Changing a nanobody against a bacterial histidine kinase

The target is a histidine kinase from Alphaproteobacteria, possibly a single domain of it: MKLLTVKELQARIAEVEGAKASAALKAQHAEDEEKRALLERLTKPSGLSDDEVMEKASIIINRAVENGQMSVQVFRFPHSLCSDNGRAINQAEAGWEATLTGIPREIYDFWKRQLQPRGYHIRYETINYPGGMPGDVGIILSWG

The starting binder is a nanobody, numbered sequentially along its chain: EVQLVESGGGLVQAGGSLRLSCVASGITDPNYAMAWYRQPPGNERDWVATIYDFLPFYADSVKGRFTVSRDNAKNTLYLQMNSLEPEDTATYYCWDYGSSIWGQGTLVTVSS

This is the structural model for those sequences.
Amino acid sequence: MKLLTVKELQARIAEVEGAKASAALKAQHAEDEEKRALLERLTKPSGLSDDEVMEKASIIINRAVENGQMSVQVFRFPHSLCSDNGRAINQAEAGWEATLTGIPREIYDFWKRQLQPRGYHIRYETINYPGGMPGDVGIILSWG
Amino acid sequence: EVQLVESGGGLVQAGGSLRLSCVASGITDPNYAMAWYRQPPGNERDWVATIYDFLPFYADSVKGRFTVSRDNAKNTLYLQMNSLEPEDTATYYCWDYGSSIWGQGTLVTVSS
Repeated sequence: MKLLTVKELQARIAEVEGAKASAALKAQHAEDEEKRALLERLTKPSGLSDDEVMEKASIIINRAVENGQMSVQVFRFPHSLCSDNGRAINQAEAGWEATLTGIPREIYDFWKRQLQPRGYHIRYETINYPGGMPGDVGIILSWG
Repeated sequence: EVQLVESGGGLVQAGGSLRLSCVASGITDPNYAMAWYRQPPGNERDWVATIYDFLPFYADSVKGRFTVSRDNAKNTLYLQMNSLEPEDTATYYCWDYGSSIWGQGTLVTVSS
């Protein structure tokens, strides 16, 4: 291999940096697409049976009881899954239930069928405020 | 600062099983989504599985063979890999959706 001039070395360094930048952009694009794909998955049915959801709920509830808690957050979702972008939930307005879509709706319906008759209460509430604006919604189950 | 450390990789014969772990520290929201990716030798990183709270999602190539789970008390993400095939040979990475931080990876080699 012949020794390169400084200009030739500088050109090779520029090529290496360009390839690194291109690879970083590809990686960022893949990450952005996966975040979008996750949101889309939350718009669709979970595929879980009531028995499977009950088992998962029991584990979450029992752990909270062991810690002396009277309530627990069982799920978190972006406000964009609400038809009104979370406005009714954030304002504590009557009828907020009708704004639920996707997995958030499925969880509400499961609660109504299986947990409400057993005395469990549910609430949906905004749990963070990025940039001072309402962010994600938490689903809180309580028994106390 | 979020840090993710994978472990559990190794050499296994086809048809075997491995369980990968990813221990997380500095996570600000332990109930948010985390995922497993893999990078086969000489190829791009591919999505494997995601756990969003209690909901698992899988790539078609691993459905029925791999199980993703999470222990929030230990801040640890798991990947149970069964019925391993040589095509599963890759460096496996965990990824935190909230921080977009990657782990360092753990190598899985499946021999025929």

All structures and binding effects described here, however plausible, are computed predictions and not measurements.

Is the variant with A33L in CDR1 and F57L in CDR2 predicted to bind the target worse than the starting design?

Result: Yes, far worse. In the starting design, A33 grazes target L38 and F57 rests against target R41. The variant cannot be placed reliably, so its contacts are unknown. Leucine may crowd position 33, or be a poor substitute for a flat ring beside arginine. The starting design remains the current lead.

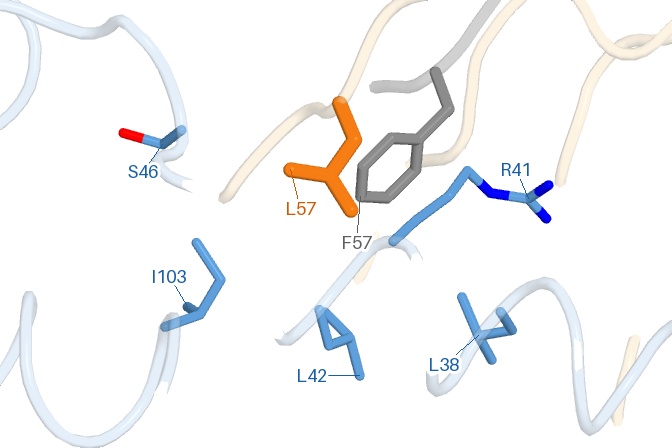
F57L is shown near target L38, R41 and L42, with the old side chain gray, the new one orange and target residues blue. Throughout, dashed lines are the polar contacts of just the one model drawn; only those that persist from model to model count as bonds in the text.

Do Y52L, F54E and F57D, all in CDR2, push the predicted affinity up or down?

Result: Down, steeply. Binder Y52 lies against target L38, L42, F75 and R76 and hydrogen-bonds to the R76 backbone. Binder F54 meets target K56 and F75, while F57 meets target R41. No dependable complex emerges for the variant. Acids might seem suited to K56 and R41, but removing these rings probably sacrifices too much nonpolar contact.

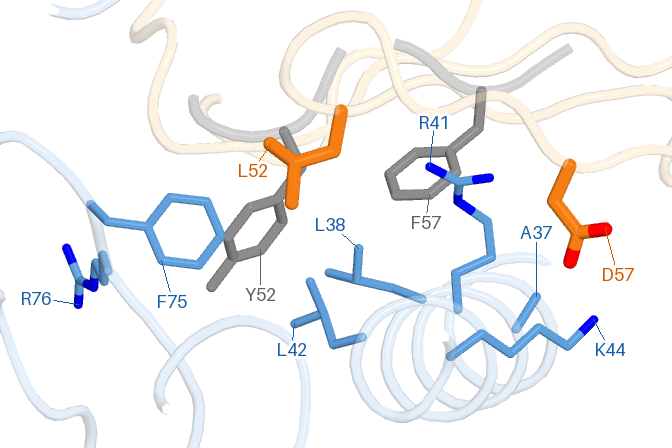
Y52L and F57D are shown with target L38, R41, L42, F75 and R76.

Is predicted binding diminished in the variant with A33N in CDR1 and Y97G in CDR3?

Result: Yes, greatly diminished. In the current lead, Y97 covers K35 and L38 on a target helix, and A33 sits at the edge of that same leucine. The variant's position is uncertain. Glycine leaves no side chain to cover this patch, and polar asparagine may be an awkward neighbor for leucine.

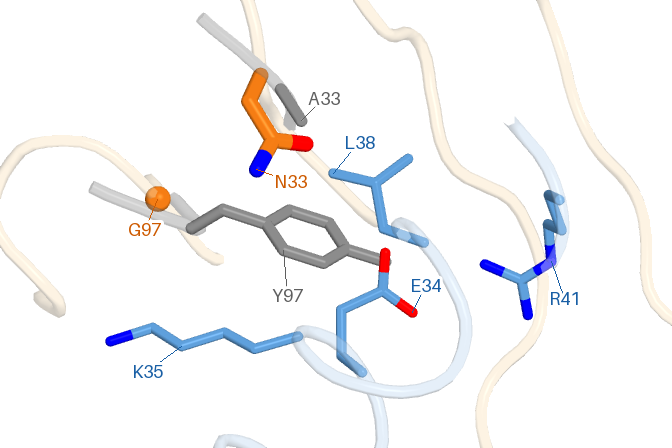
Y97G and A33N are shown with target E34, K35, L38 and R41.

Is the variant with Y32E in CDR1 and Y97H in CDR3 expected to bind worse?

Result: Yes, much worse. Binder Y32 starts in light contact with target R76 and D136, and Y97 with a firmer hold on target K35 and L38. Modelling gives no trustworthy arrangement after the changes. Glutamate could be repelled by D136, and the smaller, more polar histidine may cover L38 less well.

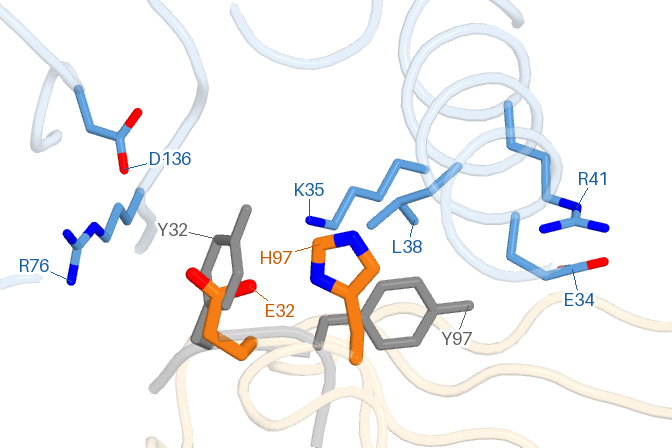
Y97H and Y32E are shown with target K35, L38, R76 and D136.

Would you expect D53Q and P56T in CDR2, with G98Q in CDR3, to move affinity up or down?

Result: Up, the prediction says. Where binder D53 touches only target F75, Q53 also lies against target R76 and hydrogen-bonds to its backbone. A long, neutral amide plausibly suits this exposed strand. Binder position 56 makes no lasting contact either way, and Q98 newly brushes target K35.

Elsewhere, binder F54 reaches target I107 and the backbone of binder Y97 bonds to target K35, although Y52 no longer leans on target R76. The credit cannot be divided, and all three changes carry forward into the current lead.

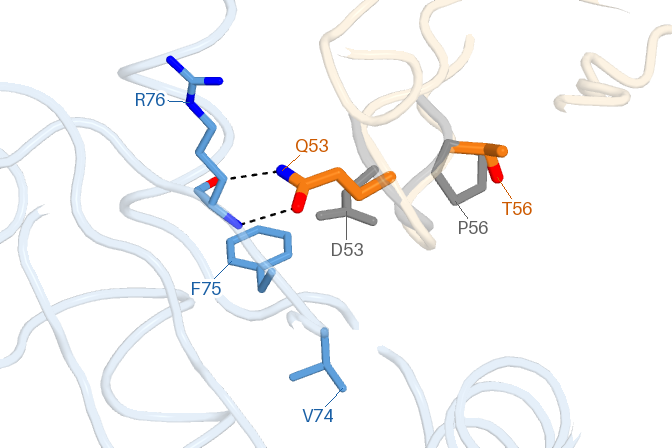
D53Q and P56T are shown with target V74, F75 and R76.

Do Y32G in CDR1 and Q53T in CDR2 diminish modelled binding?

Result: Yes, severely. G32 gives up the tyrosine's faint contact with target D136. T53 still touches target F75, but trades the contact and backbone bond at target R76 for equivalents at V74. Binder F54 leaves target F75 for I60, and the bond from Y97 to target K35 disappears. New contacts, including binder N31 bonding to the target Q73 backbone, apparently do not compensate.

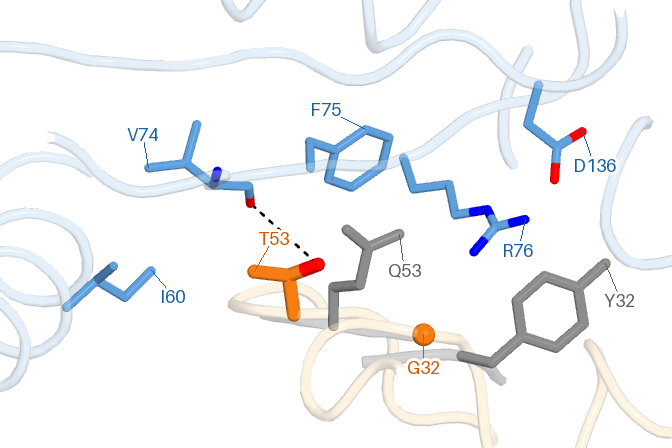
Q53T and Y32G are shown with target V74, F75, R76 and D136.

Is the CDR2 variant with Y52W and F54W predicted to bind worse?

Result: Yes, worse. W52 keeps target L42 and F75 and adds L39 and P78, but loses L38 and the bond to the R76 backbone. W54 keeps target K56, F75 and I107, losing L48 while bonding to the V74 backbone. In CDR3, W95 parts from target E31 and Y97 loses its bond to target K35. The larger rings seem to be accommodated at the expense of existing contacts.

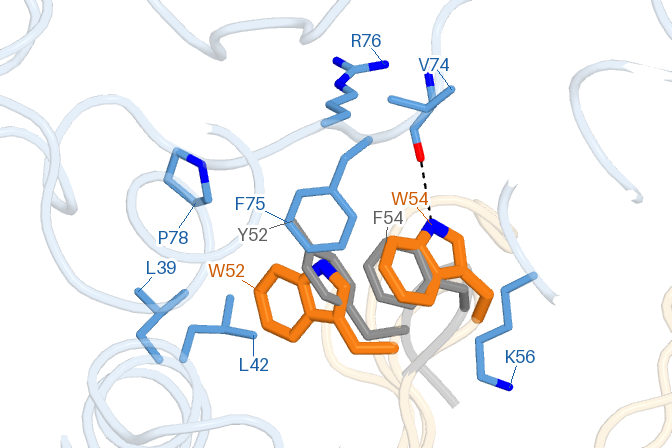
Y52W and F54W are shown with target L42, K56, V74, F75 and R76.

Which way do D29I in CDR1, Q53I in CDR2 and W95H in CDR3 push computed affinity?

Result: Down. I29 cannot form the aspartate's salt bridge with target R76. I53 still lies against target F75 and R76, but its side chain cannot hydrogen-bond, and the link to the R76 backbone goes. Binder W95 spans target E31, E34 and K35, whereas the smaller H95 only skims the glutamates. Any of these losses could contribute.

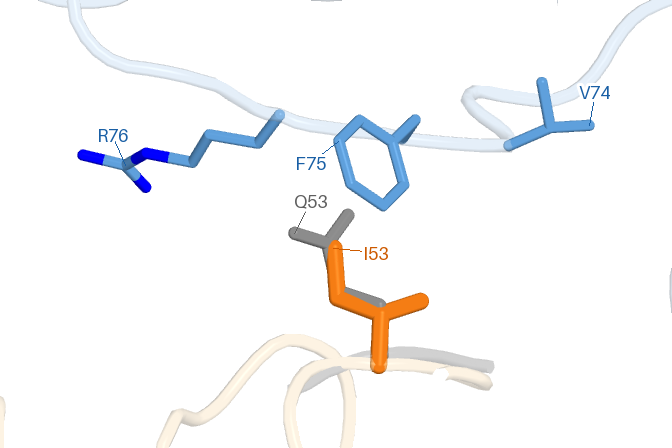
Q53I is shown with target V74, F75 and R76.

Is predicted binding diminished by Y32W in CDR1, Y52V in CDR2 and Y97R in CDR3?

Result: Yes, drastically. In the current lead, Y32 just reaches target D136, Y52 spans target L38, L42 and F75, and Y97 covers target K35 and L38. The variant has no reliable placement. Valine is probably too short to bridge helix and strand as Y52 does, and arginine would bring positive charge close to K35.

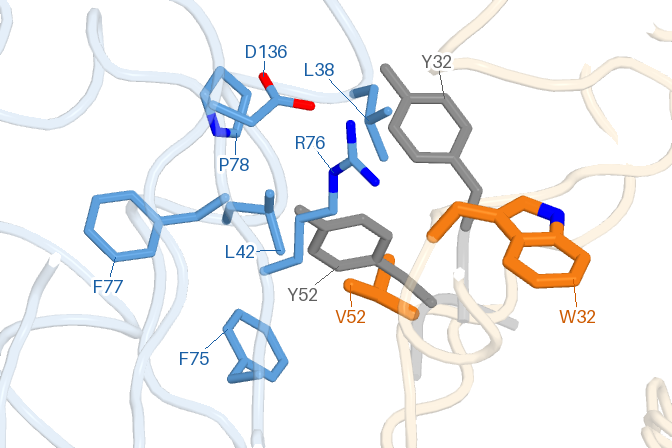
Y52V and Y32W are shown with target L38, L42, F75, R76 and D136.

Is the CDR2 variant with T50D, Y52W and F54M expected to bind worse?

Result: Yes, worse. The binder shifts on the target. D50 turns a marginal contact with target R41 into a salt bridge. W52 retains target L38, L42 and F75 but not the R76 backbone bond, and M54 abandons the phenylalanine's partners for target A57, V74 and F110. Binder Q53 also loses target F75 and its own bond to R76. The new charge pair does not appear to make up for the displaced loop.

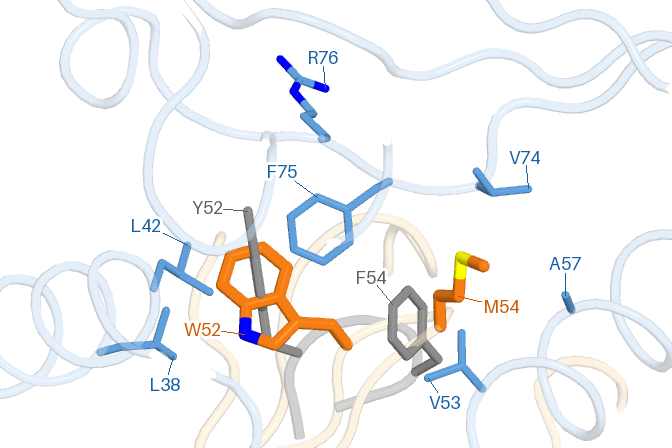
F54M and Y52W are shown with target L38, L42, A57, V74 and F75.

Do D29S in CDR1, Q53D in CDR2 and Q98E in CDR3 raise or lower predicted affinity?

Result: They lower it. S29 loses the salt bridge with target R76, while E98, replacing a glutamine that brushes target K35, forms one instead. D53 keeps target F75 and the R76 backbone bond but no longer rests against R76. Binder W95 loses target E31, and Y97 its bond to target K35. Supplying the acid from another loop is evidently not enough in this combination.

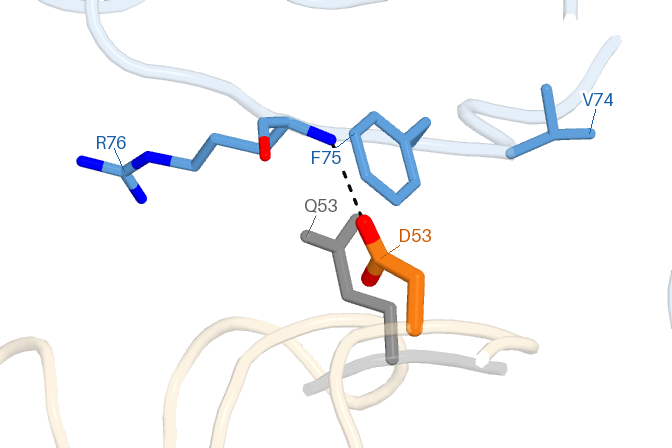
Q53D is shown with target V74, F75 and R76.

Is computed binding diminished with F54R in CDR2 and Y97E and Q98R in CDR3?

Result: Yes, by a wide margin. Binder F54 normally nestles among target L48, K56, F75 and I107, while Y97 and, more lightly, Q98 touch target K35. No credible complex is found for the variant. Arginine at 54 would put a charge in a largely nonpolar pocket beside a lysine, and glutamate at 97 probably covers target L38 poorly.

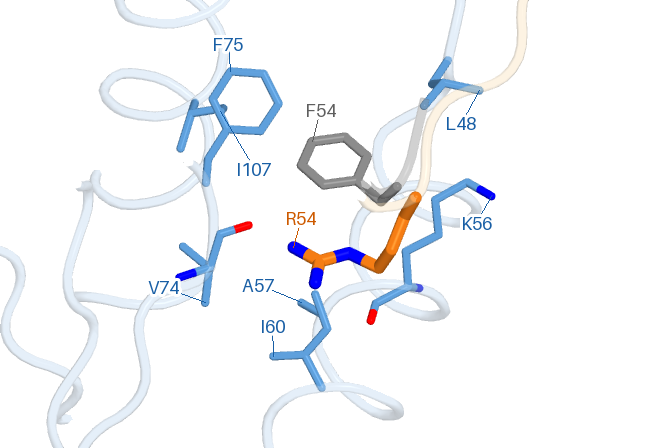
F54R is shown laid onto the earlier design's pose, with target L48, K56, F75 and I107.

Is the CDR1 variant with N31S and A33G predicted to bind worse?

Result: No, better. N31 has no persistent partner, but S31 sits against target R76 and hydrogen-bonds to it, and neighboring binder Y32 gains a bond to that arginine too. G33 gives up a faint contact with target L38, and Y97 loses its backbone bond to target K35. Smaller residues may let the loop settle around R76, though neither change is tested alone. Both join the current lead.

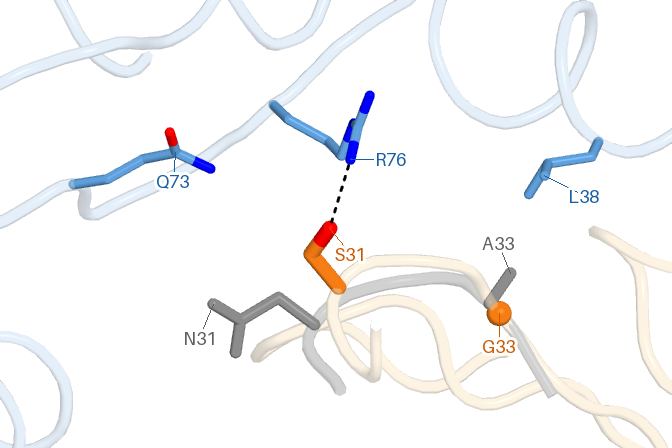
N31S and A33G are shown with target L38, Q73 and R76.

Would you expect S31N in CDR1 and Q53D in CDR2 to send affinity up or down?

Result: Far down, by prediction. Both changes restore starting residues. N31 bonds to target Q73 instead of R76, and D53 keeps only target F75, losing the contact and backbone bond at R76. Binder Y52 regains contact with that arginine, but the size of the drop suggests that S31, Q53 or both matter considerably.

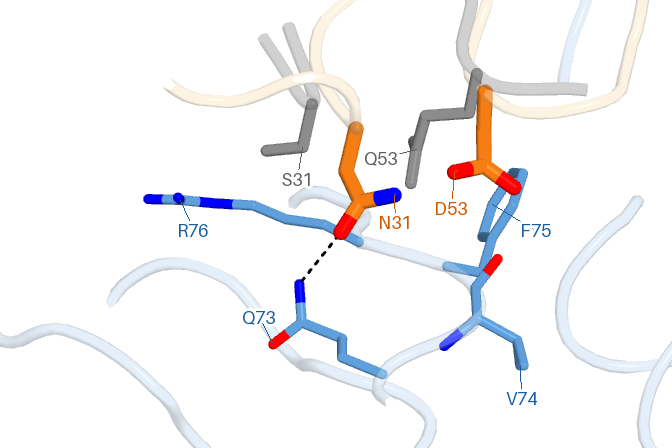
S31N and Q53D are shown with target Q73, F75 and R76.

Do Q53G and F57Y in CDR2, with S100G in CDR3, diminish predicted binding?

Result: Yes, they diminish it. G53 loses target R76 and hardly reaches F75. Y57 lies against target R41 as the phenylalanine does, while G100 lacks the serine's hydrogen bond to target E31. Binder S31 and Y32 also lose their bonds to target R76, with S31 turning toward target Q73 and V74. The lost polar contacts seem likelier causes than the added hydroxyl at 57.

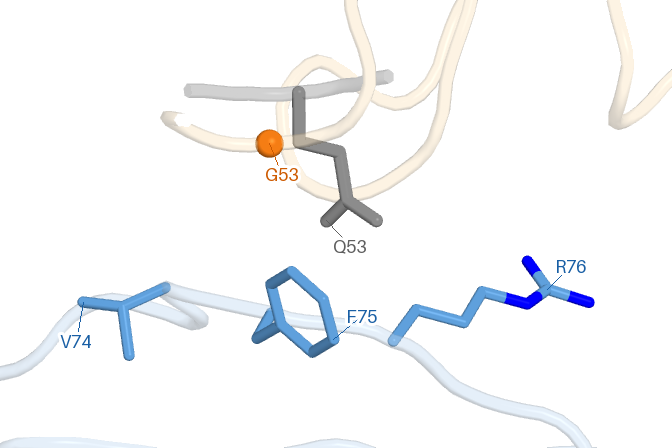
Q53G is shown with target V74, F75 and R76.

Is the variant with F57V in CDR2 and S100T in CDR3 expected to bind worse?

Result: Yes, far worse. The binder moves, with V57 touching target A37 and L38 as well as R41. T100 loses the serine's hold on target E31. Binder D29 and S31 lose their salt bridge and hydrogen bond to target R76, and framework Y37 no longer rests on target E34. Either branched side chain might prompt the shift; the contacts do not say which.

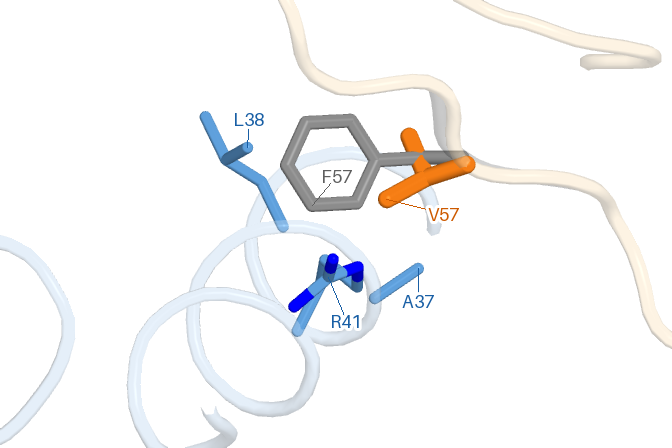
F57V is shown with the old binder laid onto the new pose, beside target A37, L38 and R41.

Do D29H in CDR1 and Y97N in CDR3 push modelled affinity up or down?

Result: Down. H29 has no stable partner in place of the salt bridge to target R76, and binder S31 loses its bond to that arginine as well. N97 still contacts target L38, as the tyrosine does. This points toward the weakened hold on R76, although the smaller residue at 97 may contribute.

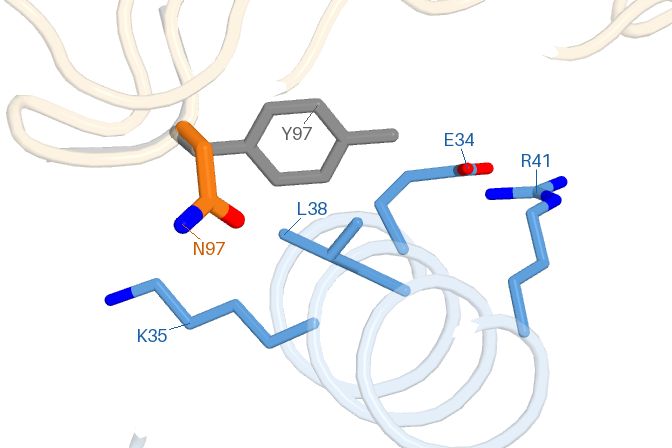
Y97N is shown with target E34, K35, L38 and R41.

Is predicted binding diminished by Y52F and L55W in CDR2, with S100K in CDR3?

Result: Yes, sharply. In the current lead, Y52 bonds to the target R76 backbone, L55 fits against target F75 and I103, and S100 bonds to target E31. The variant cannot be positioned with any certainty. Phenylalanine lacks the tyrosine's hydroxyl and tryptophan may overfill the space at 55, perhaps outweighing any attraction between lysine and E31.

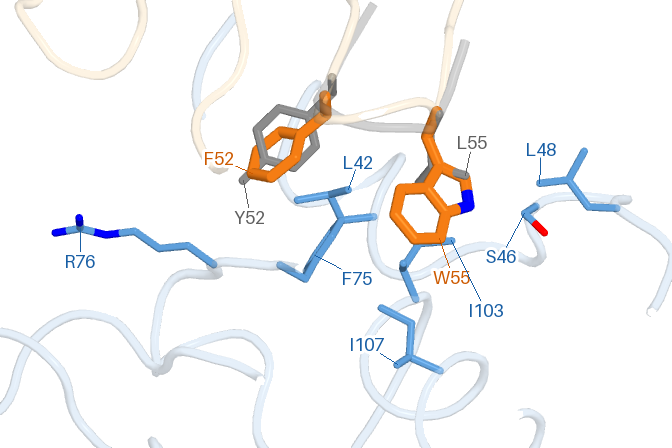
Y52F and L55W are shown with target L42, F75, R76 and I103.

The best design overall carries N31S, A33G, D53Q, P56T and G98Q. It has a confidently modelled interface and is predicted to bind far better than the start.

Its sequence is: EVQLVESGGGLVQAGGSLRLSCVASGITDPSYGMAWYRQPPGNERDWVATIYQFLTFYADSVKGRFTVSRDNAKNTLYLQMNSLEPEDTATYYCWDYQSSIWGQGTLVTVSS

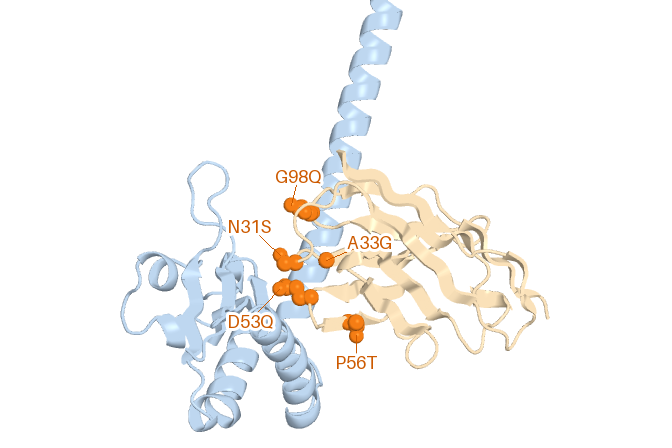
The whole final complex is shown with the target pale blue, the binder pale orange and side chains that differ from the start as orange spheres.

What does this target want from a binder? The predictions favor surrounding target R76 with polar partners: an acid at binder position 29, serine at 31 and tyrosine at 32, with Y52 and Q53 bonding to the arginine's backbone. They also favor nonpolar contact around target F75. Binder Y52 bridges from it to target L38 and L42, F54 fills the pocket with target L48, K56 and I107, and L55 reaches target I103.

Along the target helix, the favored binder has aromatic residues, with W47 and F57 against target R41, Y37 and W95 against E34, and Y97 against L38. A small hydroxyl side chain, S100, bonds to target E31, and binder position 33 stays small.

The predictions argue against trading these rings for charged or short side chains, enlarging 52 and 54 to tryptophan, or giving up bonds to target R76 for contacts elsewhere. Because every variant combines changes, these preferences are inferred from groups of changes and remain unproven for any single position.